Researcher: The target is a YozE SAM-like domain-containing protein from Chloroflexota: MTERADSIMQQTFYQWLTSQTDREDVVGDFAATMQQFEEPQATRKKANAHMKWATWLVDKNATVDVIRAFNLAWREYQMNAELA

The starting nanobody, numbered sequentially rather than by an antibody scheme, is: AVQLQASGGGFVQPGGSLRLSCAASGFIGLIQIVGWFRQAPGKEREFVSAINWVRDRTYYADSVKGRFTISRDNSKNTVYLQMNSLRAEDTATYYCAAASLLTGPVSSPEEYDYWGQGTQVTVSS

Backbone model:
């Protein structure tokens, strides 16, 4: 029996986020900012990805408002991944 | 830490022009918005102009539209405010400010995380 591989690679947070740049809210503004950077290599793996992102943002001098926007985006990413 | 340096102020006759510069240094990686504010003696600090280069958007107070142009040099981390057709009411100390993200109006000083020293602009006969 031959099955076609119909699974699509799960989007990384970066891949999902950069598809959100046309939004006119804080998540869209955060996405537009993140699009200016390459996806951090350490965040491509699922293990501890949220913490790796948070560490990367702190290293970039993220403000409280940026961290809040990141956490809002992360929650939406998780909800999208759960529905998919 | 982020440091902003505003420069280019001076004395000019009405109808003249000046170009202000706001140079950023330090850890500037997430800064995407620079705004110009001004304050005359005895008056509240007021919004002049801003640029969000991530969104390719520019903003101007009504009092300066058509006379002032904001721009950015990507290679120098410098934002410019070209001020043409200057009037006596443009006399003020001009400040540049920077933010990584706006959660409210671009015209609100509270939205800006970093502030430069002021540069004086005086328009007089």
């Amino acid at each position: 029996m031959t099955e076609r591989a119909d699974s699509i690679m799960q989007q990384t947070f970066y891949q999902w986020l950069t598809s959100q740049t046309d939004r006119e809210d804080v998540v869209g503004d955060f996405a537009a900012t993140m699009q200016q950077f390459e996806e951090p290599q350490a965040t491509r793996k699922k293990a501890n990805a949220h913490m790796k992102w948070a560490t990367w943002l702190v290293d970039k001098n993220a403000t409280v408002d940026v961290i809040r926007a990141f956490n809002l985006a992360w929650r939406e990413y998780q909800m999208n991944a759960e529905l998919a | 830490a982020v440091q902003l340096q505003a420069s280019g102020g001076g004395f000019v006759q009405p109808g003249g022009s000046l170009r202000l510069s706001c140079a950023a240094s330090g850890f500037i990686g997430l800064i995407q918005i620079v705004g110009w504010f001004r304050q005359a003696p005895g008056k509240e600090r007021e919004f002049v102009s801003a640029i969000n280069w991530v969104r390719d958007r520019t903003y101007y107070a009504d009092s300066v539209k058509g006379r002032f142009t904001i721009s950015r040099d990507n290679s120098k981390n410098t934002v410019y405010l070209q001020m043409n057709s200057l009037r006596a009411e443009d006399t003020a100390t001009y400040y540049c400010a920077a933010a990584s993200l706006l959660t409210g109006p671009v015209s609100s000083p509270e939205e800006y995380d970093y502030w430069g020293q002021g540069t004086q602009v005086t328009v007089s006969s």

Modeller: All structures and binding effects here come from computed models of the complex, not from measurements.

Researcher: Assume the binder's arginine 55 is changed to lysine. Is binding predicted to drop?

Modeller: Yes, it is predicted to drop, so arginine stays. In CDR2, Arg55 forms a salt bridge with target Asp29 and hydrogen bonds to the target backbone at Thr21, Arg23 and Gly28. Lysine keeps the salt bridge but loses the bond to Gly28. Arginine's broad guanidinium group probably spans backbone oxygens that a single amine cannot reach together.

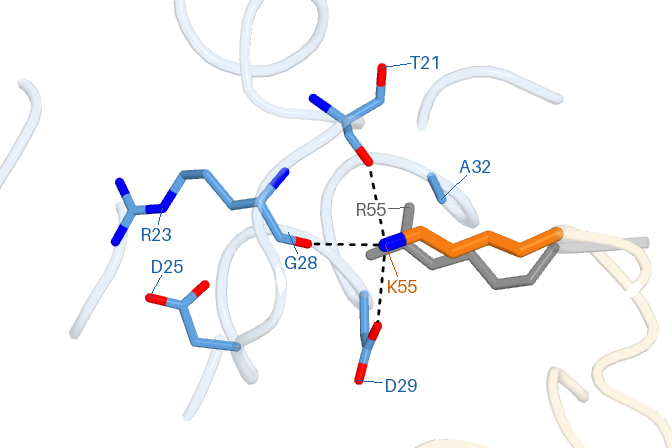
Arginine 55 (gray, old) to lysine (orange, new), with target residues in blue, including Thr21, Arg23, Gly28 and Asp29. Each close-up shows one of several predicted models, with close polar atoms joined by dashes; the discussion ignores those that don't recur across predictions.

Researcher: Would tyrosine 114 to alanine help or hurt the interaction?

Modeller: Neither, really, in the prediction, and the parent, meaning the best design so far, is unchanged. This CDR3 tyrosine only grazes target Asn61 and Thr63, so little seems lost when alanine makes no lasting contact. Elsewhere, binder Leu30 gains contact with target Met34.

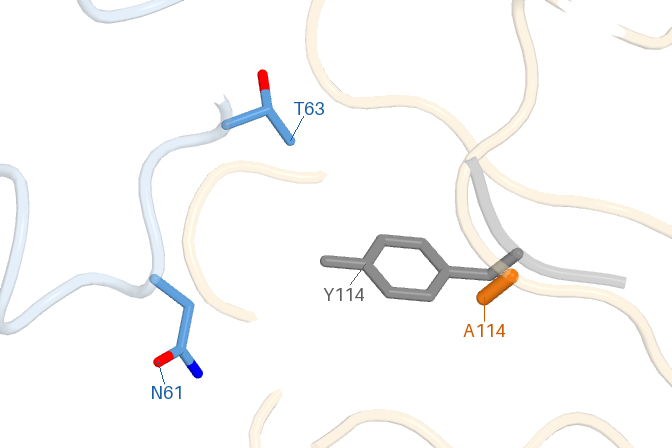
Tyrosine 114 to alanine, near target Asn61 and Thr63.

Researcher: Does arginine 55 to glutamate push the predicted affinity up or down?

Modeller: Far down, so Arg55 remains. This candidate cannot be placed on the target with confidence, leaving its contacts unknown. The likely trouble is that glutamate brings a negative charge toward target Asp29 and cannot donate the hydrogen bonds that arginine gives the target backbone.

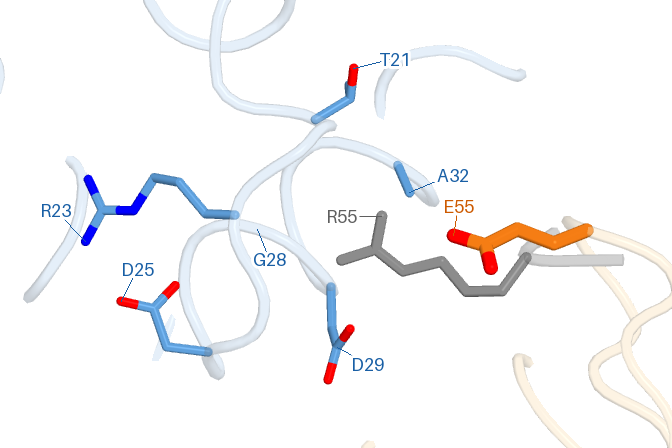
Arginine 55 to glutamate, laid onto the parent's pose, with target Thr21, Arg23, Gly28 and Asp29.

Researcher: Does glycine 29 to aspartate weaken the interaction?

Modeller: No, the modelled interaction tightens, and this candidate becomes the parent. The CDR1 glycine hardly reaches target Phe37, whereas aspartate rests against Phe37 and Lys60 and forms a salt bridge with that lysine. Pairing these opposite charges plausibly explains the gain. Binder Tyr114 also picks up a hydrogen bond to target Asn61.

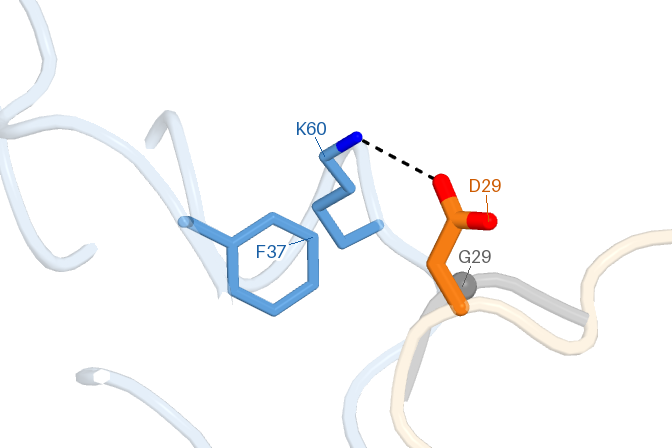
Glycine 29 to aspartate, beside target Phe37 and Lys60.

Researcher: Is the serine 100 to glutamine candidate worth synthesizing if my goal is tighter binding?

Modeller: Yes, likely worth it: predicted binding improves, and the replacement is carried forward. Serine, in CDR3, only brushes target Thr63 and Val66. The longer glutamine lies against target Ala62, Thr63 and Val66 and hydrogen bonds to the backbone of Asn61 and Thr63, which suggests that its reach and amide suit this loop. Binder Leu101 also shifts from target Phe30 to Asp65 and Val66.

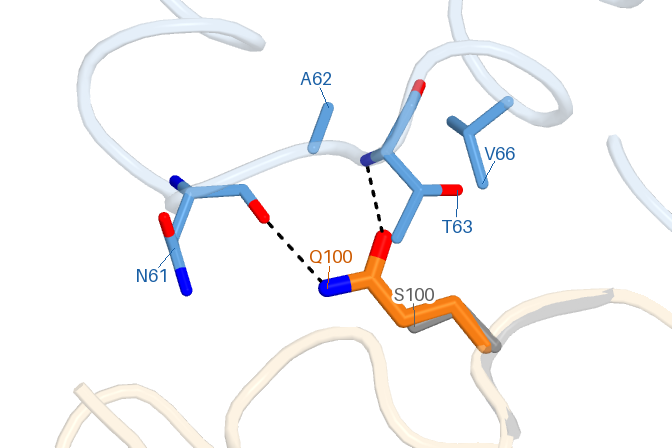
Serine 100 to glutamine, with target Asn61, Ala62, Thr63 and Val66.

Researcher: Suppose isoleucine 28 to threonine is introduced. Is binding expected to fall?

Modeller: No, it is expected to stay level, and the parent keeps isoleucine. Neither side chain at this CDR1 position holds a stable contact with the target. Binder Tyr114 loses its hydrogen bond to target Asn61, at no apparent cost.

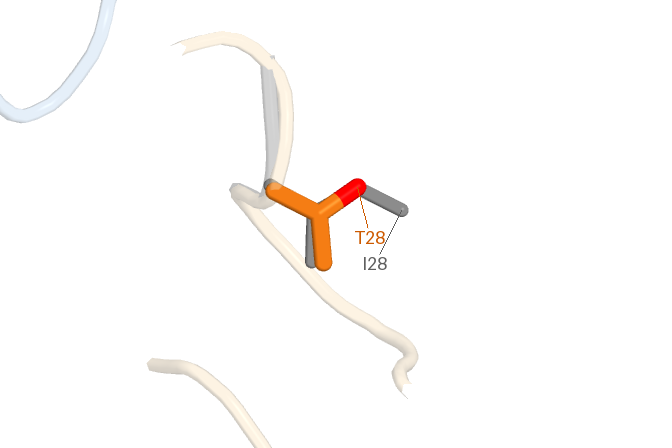
Isoleucine 28 to threonine, with no target residue close enough to draw.

Researcher: Would leucine 30 to tyrosine help or hurt?

Modeller: It is predicted to hurt badly, so leucine stays. In CDR1, Leu30 nestles among target Phe37, Lys60 and Ala62. The tyrosine candidate has no reliable pose, so I can only infer that a large ring with a hydroxyl is ill suited to this mostly nonpolar spot.

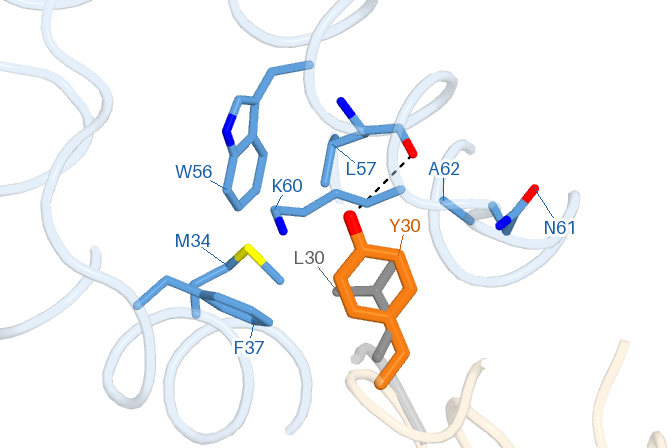
Leucine 30 to tyrosine, amid target residues including Met34, Phe37, Lys60 and Ala62.

Researcher: In your view, does aspartate 113 to glutamine move affinity up or down?

Modeller: Neither direction, it seems from the prediction, and the parent stands. Both side chains at this CDR3 position lean on target Thr63, so that contact apparently does not need a negative charge.

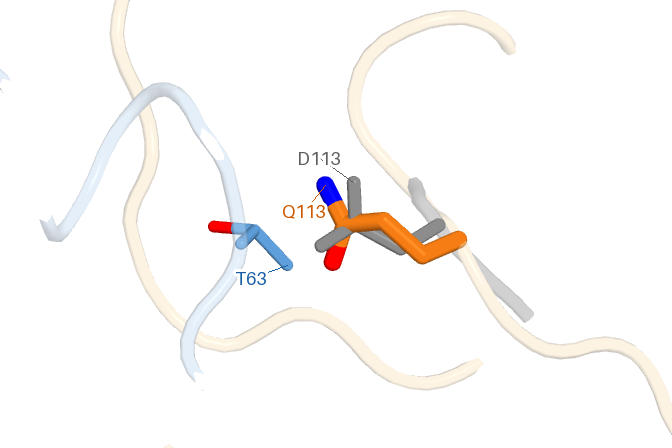
Aspartate 113 to glutamine, next to target Thr63.

Researcher: Does glutamine 100 to aspartate loosen the binder's hold?

Modeller: Yes, it weakens the modelled interaction, and Gln100 is retained. Aspartate hydrogen bonds to both the backbone and side chain of target Thr63 and still meets Val66, but it loses the Asn61 backbone bond and the Ala62 contact. It is shorter and has no side-chain donor, which probably keeps it from spanning the loop.

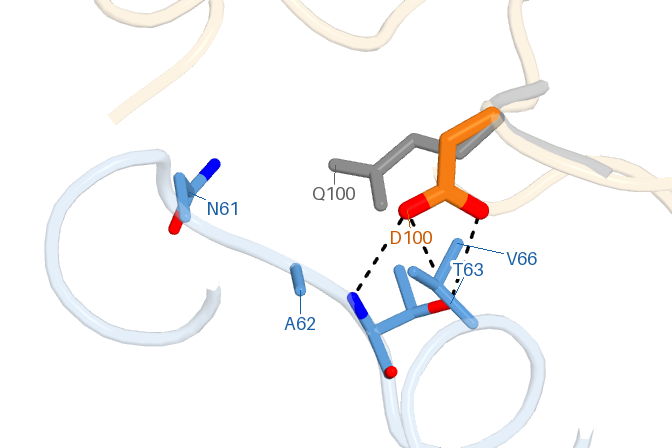
Glutamine 100 to aspartate, with target Asn61, Ala62, Thr63 and Val66.

Researcher: For tighter binding, is glutamine 100 to arginine worth making?

Modeller: No, it is predicted to bind far worse, so glutamine stays. Arginine keeps the backbone bond to target Asn61 but loses the one to Thr63, along with the Ala62 contact. Binder Tyr114 lets go of target Asn61, while binder Gln32 gains a bond to the backbone of target Asp29. Arginine may be too bulky here, though the contacts do not fully explain so large a drop.

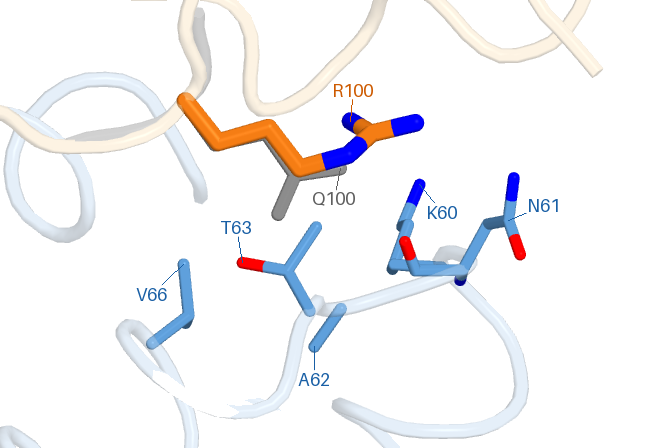
Glutamine 100 to arginine, with target Lys60, Asn61, Ala62, Thr63 and Val66.

Researcher: Assume phenylalanine 27 is changed to isoleucine. Is binding predicted to drop?

Modeller: No, it is predicted to hold steady, and phenylalanine is kept. The CDR1 ring sits against target Asn61. Isoleucine preserves that contact, touches target Lys60 and hydrogen bonds to Asn61 through its own backbone, yet these additions bring no clear benefit.

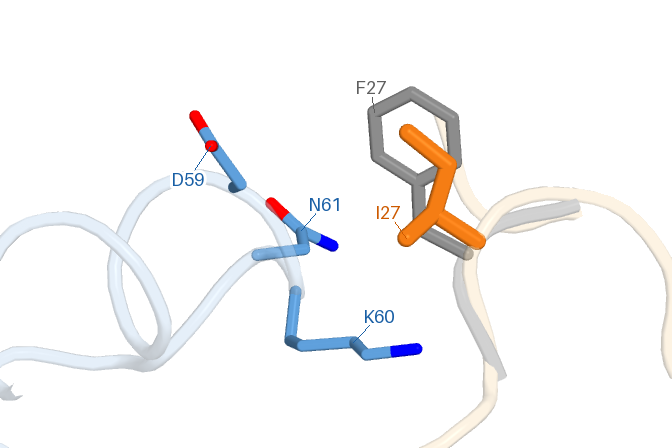
Phenylalanine 27 to isoleucine, near target Asp59, Lys60 and Asn61.

Researcher: Would leucine 30 to histidine help or hurt the interaction?

Modeller: Hurt, and severely, according to the prediction, so the parent is unchanged. No trustworthy arrangement of the complex emerges. Histidine's polar ring is presumably a poor substitute for leucine's hydrocarbon against target Phe37, Ala62 and the long side chain of Lys60.

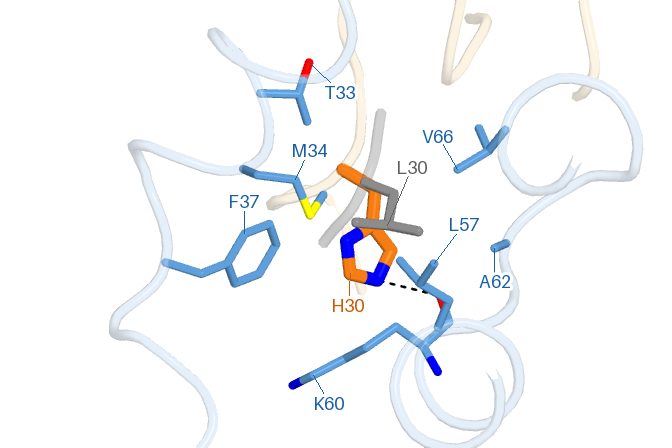
Leucine 30 to histidine, amid target residues including Phe37, Leu57, Lys60 and Ala62.

Researcher: Which way does leucine 30 to phenylalanine push the computed affinity?

Modeller: Down, though less than tyrosine or histidine, and leucine remains. Phenylalanine keeps leucine's partners and adds target Met34, Trp56 and Leu57. Binder Gln32 bonds to the backbone of target Asp29, and binder Leu101 reaches target Phe30. However, binder Tyr114 loses its bond to target Asn61, and binder Asp113 comes close to the like-charged target Asp65. A nonpolar ring seems to fit, but perhaps only by disturbing the rest of the interface.

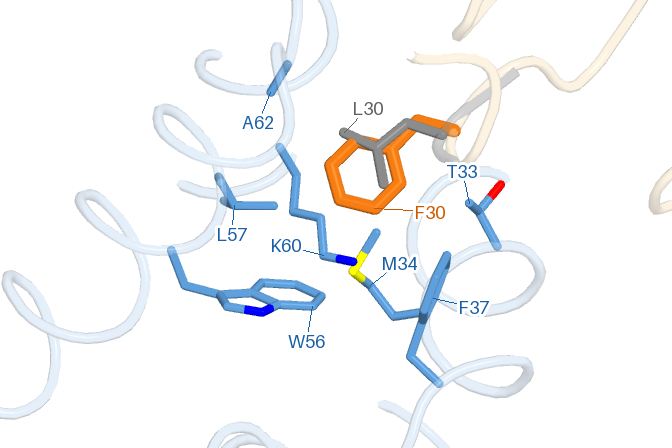
Leucine 30 to phenylalanine, with target Met34, Phe37, Trp56, Leu57, Lys60 and Ala62.

Researcher: Does glutamine 32 to alanine weaken the interaction?

Modeller: No, the predicted interaction tightens, making this candidate the new parent. The CDR1 glutamine hydrogen bonds to target Thr33, which alanine scarcely reaches. Meanwhile, binder Leu101 trades target Asp65 for Phe30. The smaller residue may let the surfaces settle into better nonpolar contact, but the contacts at position 32 alone do not explain the gain.

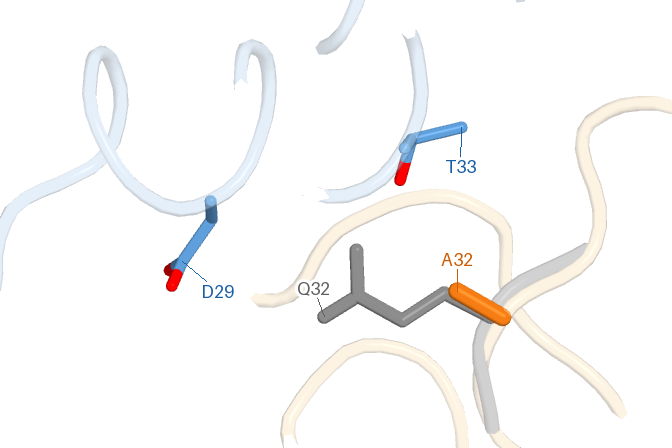
Glutamine 32 to alanine, beside target Asp29 and Thr33.

Researcher: Is tyrosine 114 to histidine worth synthesizing for higher affinity?

Modeller: Probably not; predicted binding looks unchanged, and tyrosine stays. Histidine gives up the hydrogen bond to target Asn61 and finds no lasting contact in its place, which suggests that this bond contributes little.

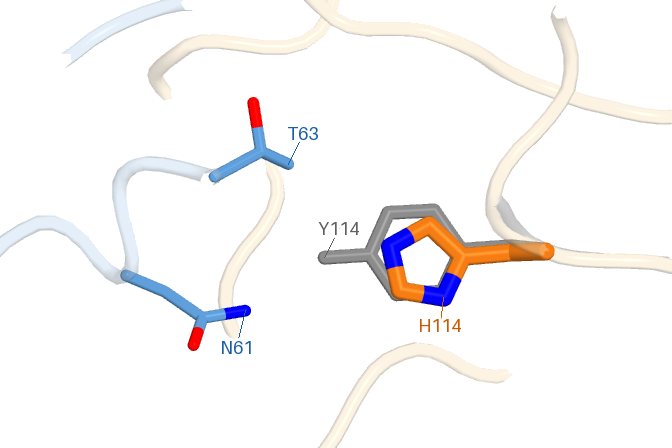
Tyrosine 114 to histidine, near target Asn61 and Thr63.

Researcher: Suppose the replacement is tyrosine 114 to tryptophan. Is binding expected to drop?

Modeller: No, it is expected to stay level, so the parent stands. Tryptophan exchanges the bond to target Asn61 for contact with Thr63, and binder Gln100 gains a hydrogen bond to that threonine. With alanine and histidine also neutral, position 114 appears tolerant.

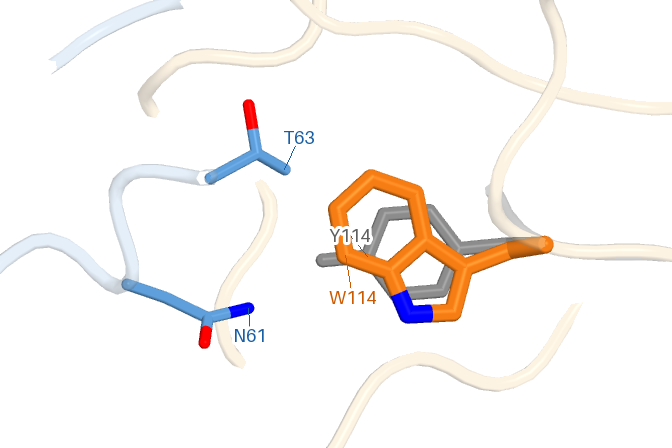
Tyrosine 114 to tryptophan, near target Asn61 and Thr63.

Researcher: Would tryptophan 53 to valine help or hurt?

Modeller: Neither, really, as modelled, and tryptophan is kept. This CDR2 ring only skims target Gln36, and valine makes no persistent contact. Binder Lys76 gains a hydrogen bond to target Gln36 and binder Leu101 regains target Asp65, without a clear net effect.

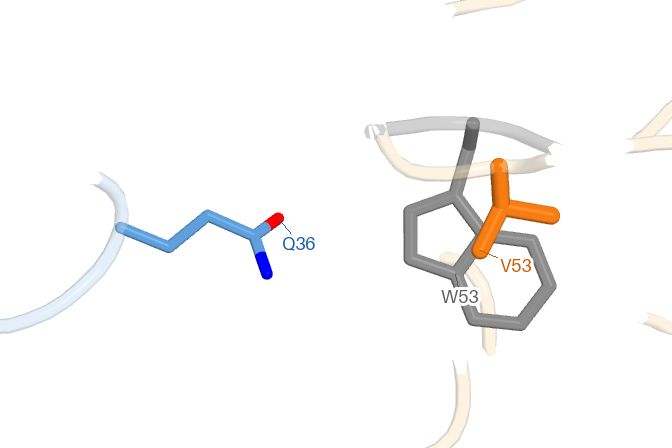
Tryptophan 53 to valine, near target Gln36.

Researcher: Which design comes out best overall?

Modeller: The one combining glycine 29 to aspartate, glutamine 32 to alanine and serine 100 to glutamine. It is predicted to bind far better than the starting nanobody, with a confidently modelled interface.

Its sequence is: AVQLQASGGGFVQPGGSLRLSCAASGFIDLIAIVGWFRQAPGKEREFVSAINWVRDRTYYADSVKGRFTISRDNSKNTVYLQMNSLRAEDTATYYCAAAQLLTGPVSSPEEYDYWGQGTQVTVSS

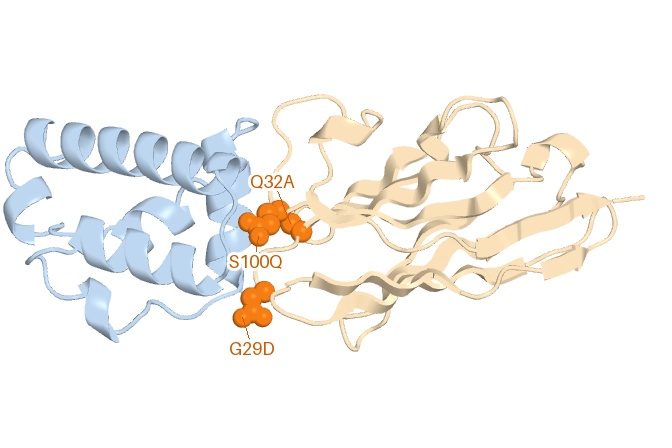
The whole final complex, with the target pale blue, the binder pale orange and side chains that differ from the start as orange spheres.

Researcher: What does this target want from a binder?

Modeller: The predictions favor arginine at binder position 55, pairing with target Asp29 and bonding to nearby backbone, and a nonpolar leucine at 30, against target Phe37, Lys60 and Ala62. They also favor aspartate at 29 to pair with target Lys60, glutamine at 100 to span the target backbone at Asn61 and Thr63, and a small alanine at 32.

Binder Val54, Leu101 and Thr103 add packing, and binder Arg57 forms a salt bridge with target Glu24, but no candidate tests their importance. Binder positions 27, 28, 53, 113 and 114 tolerate the replacements tried.

The predictions most strongly disfavor glutamate at 55, polar rings at 30 and arginine at 100. Lysine at 55, phenylalanine at 30 and aspartate at 100 cost less but are also best avoided. In these models, matching a side chain's size, charge and hydrogen bonding to its site matters more than simply adding contacts.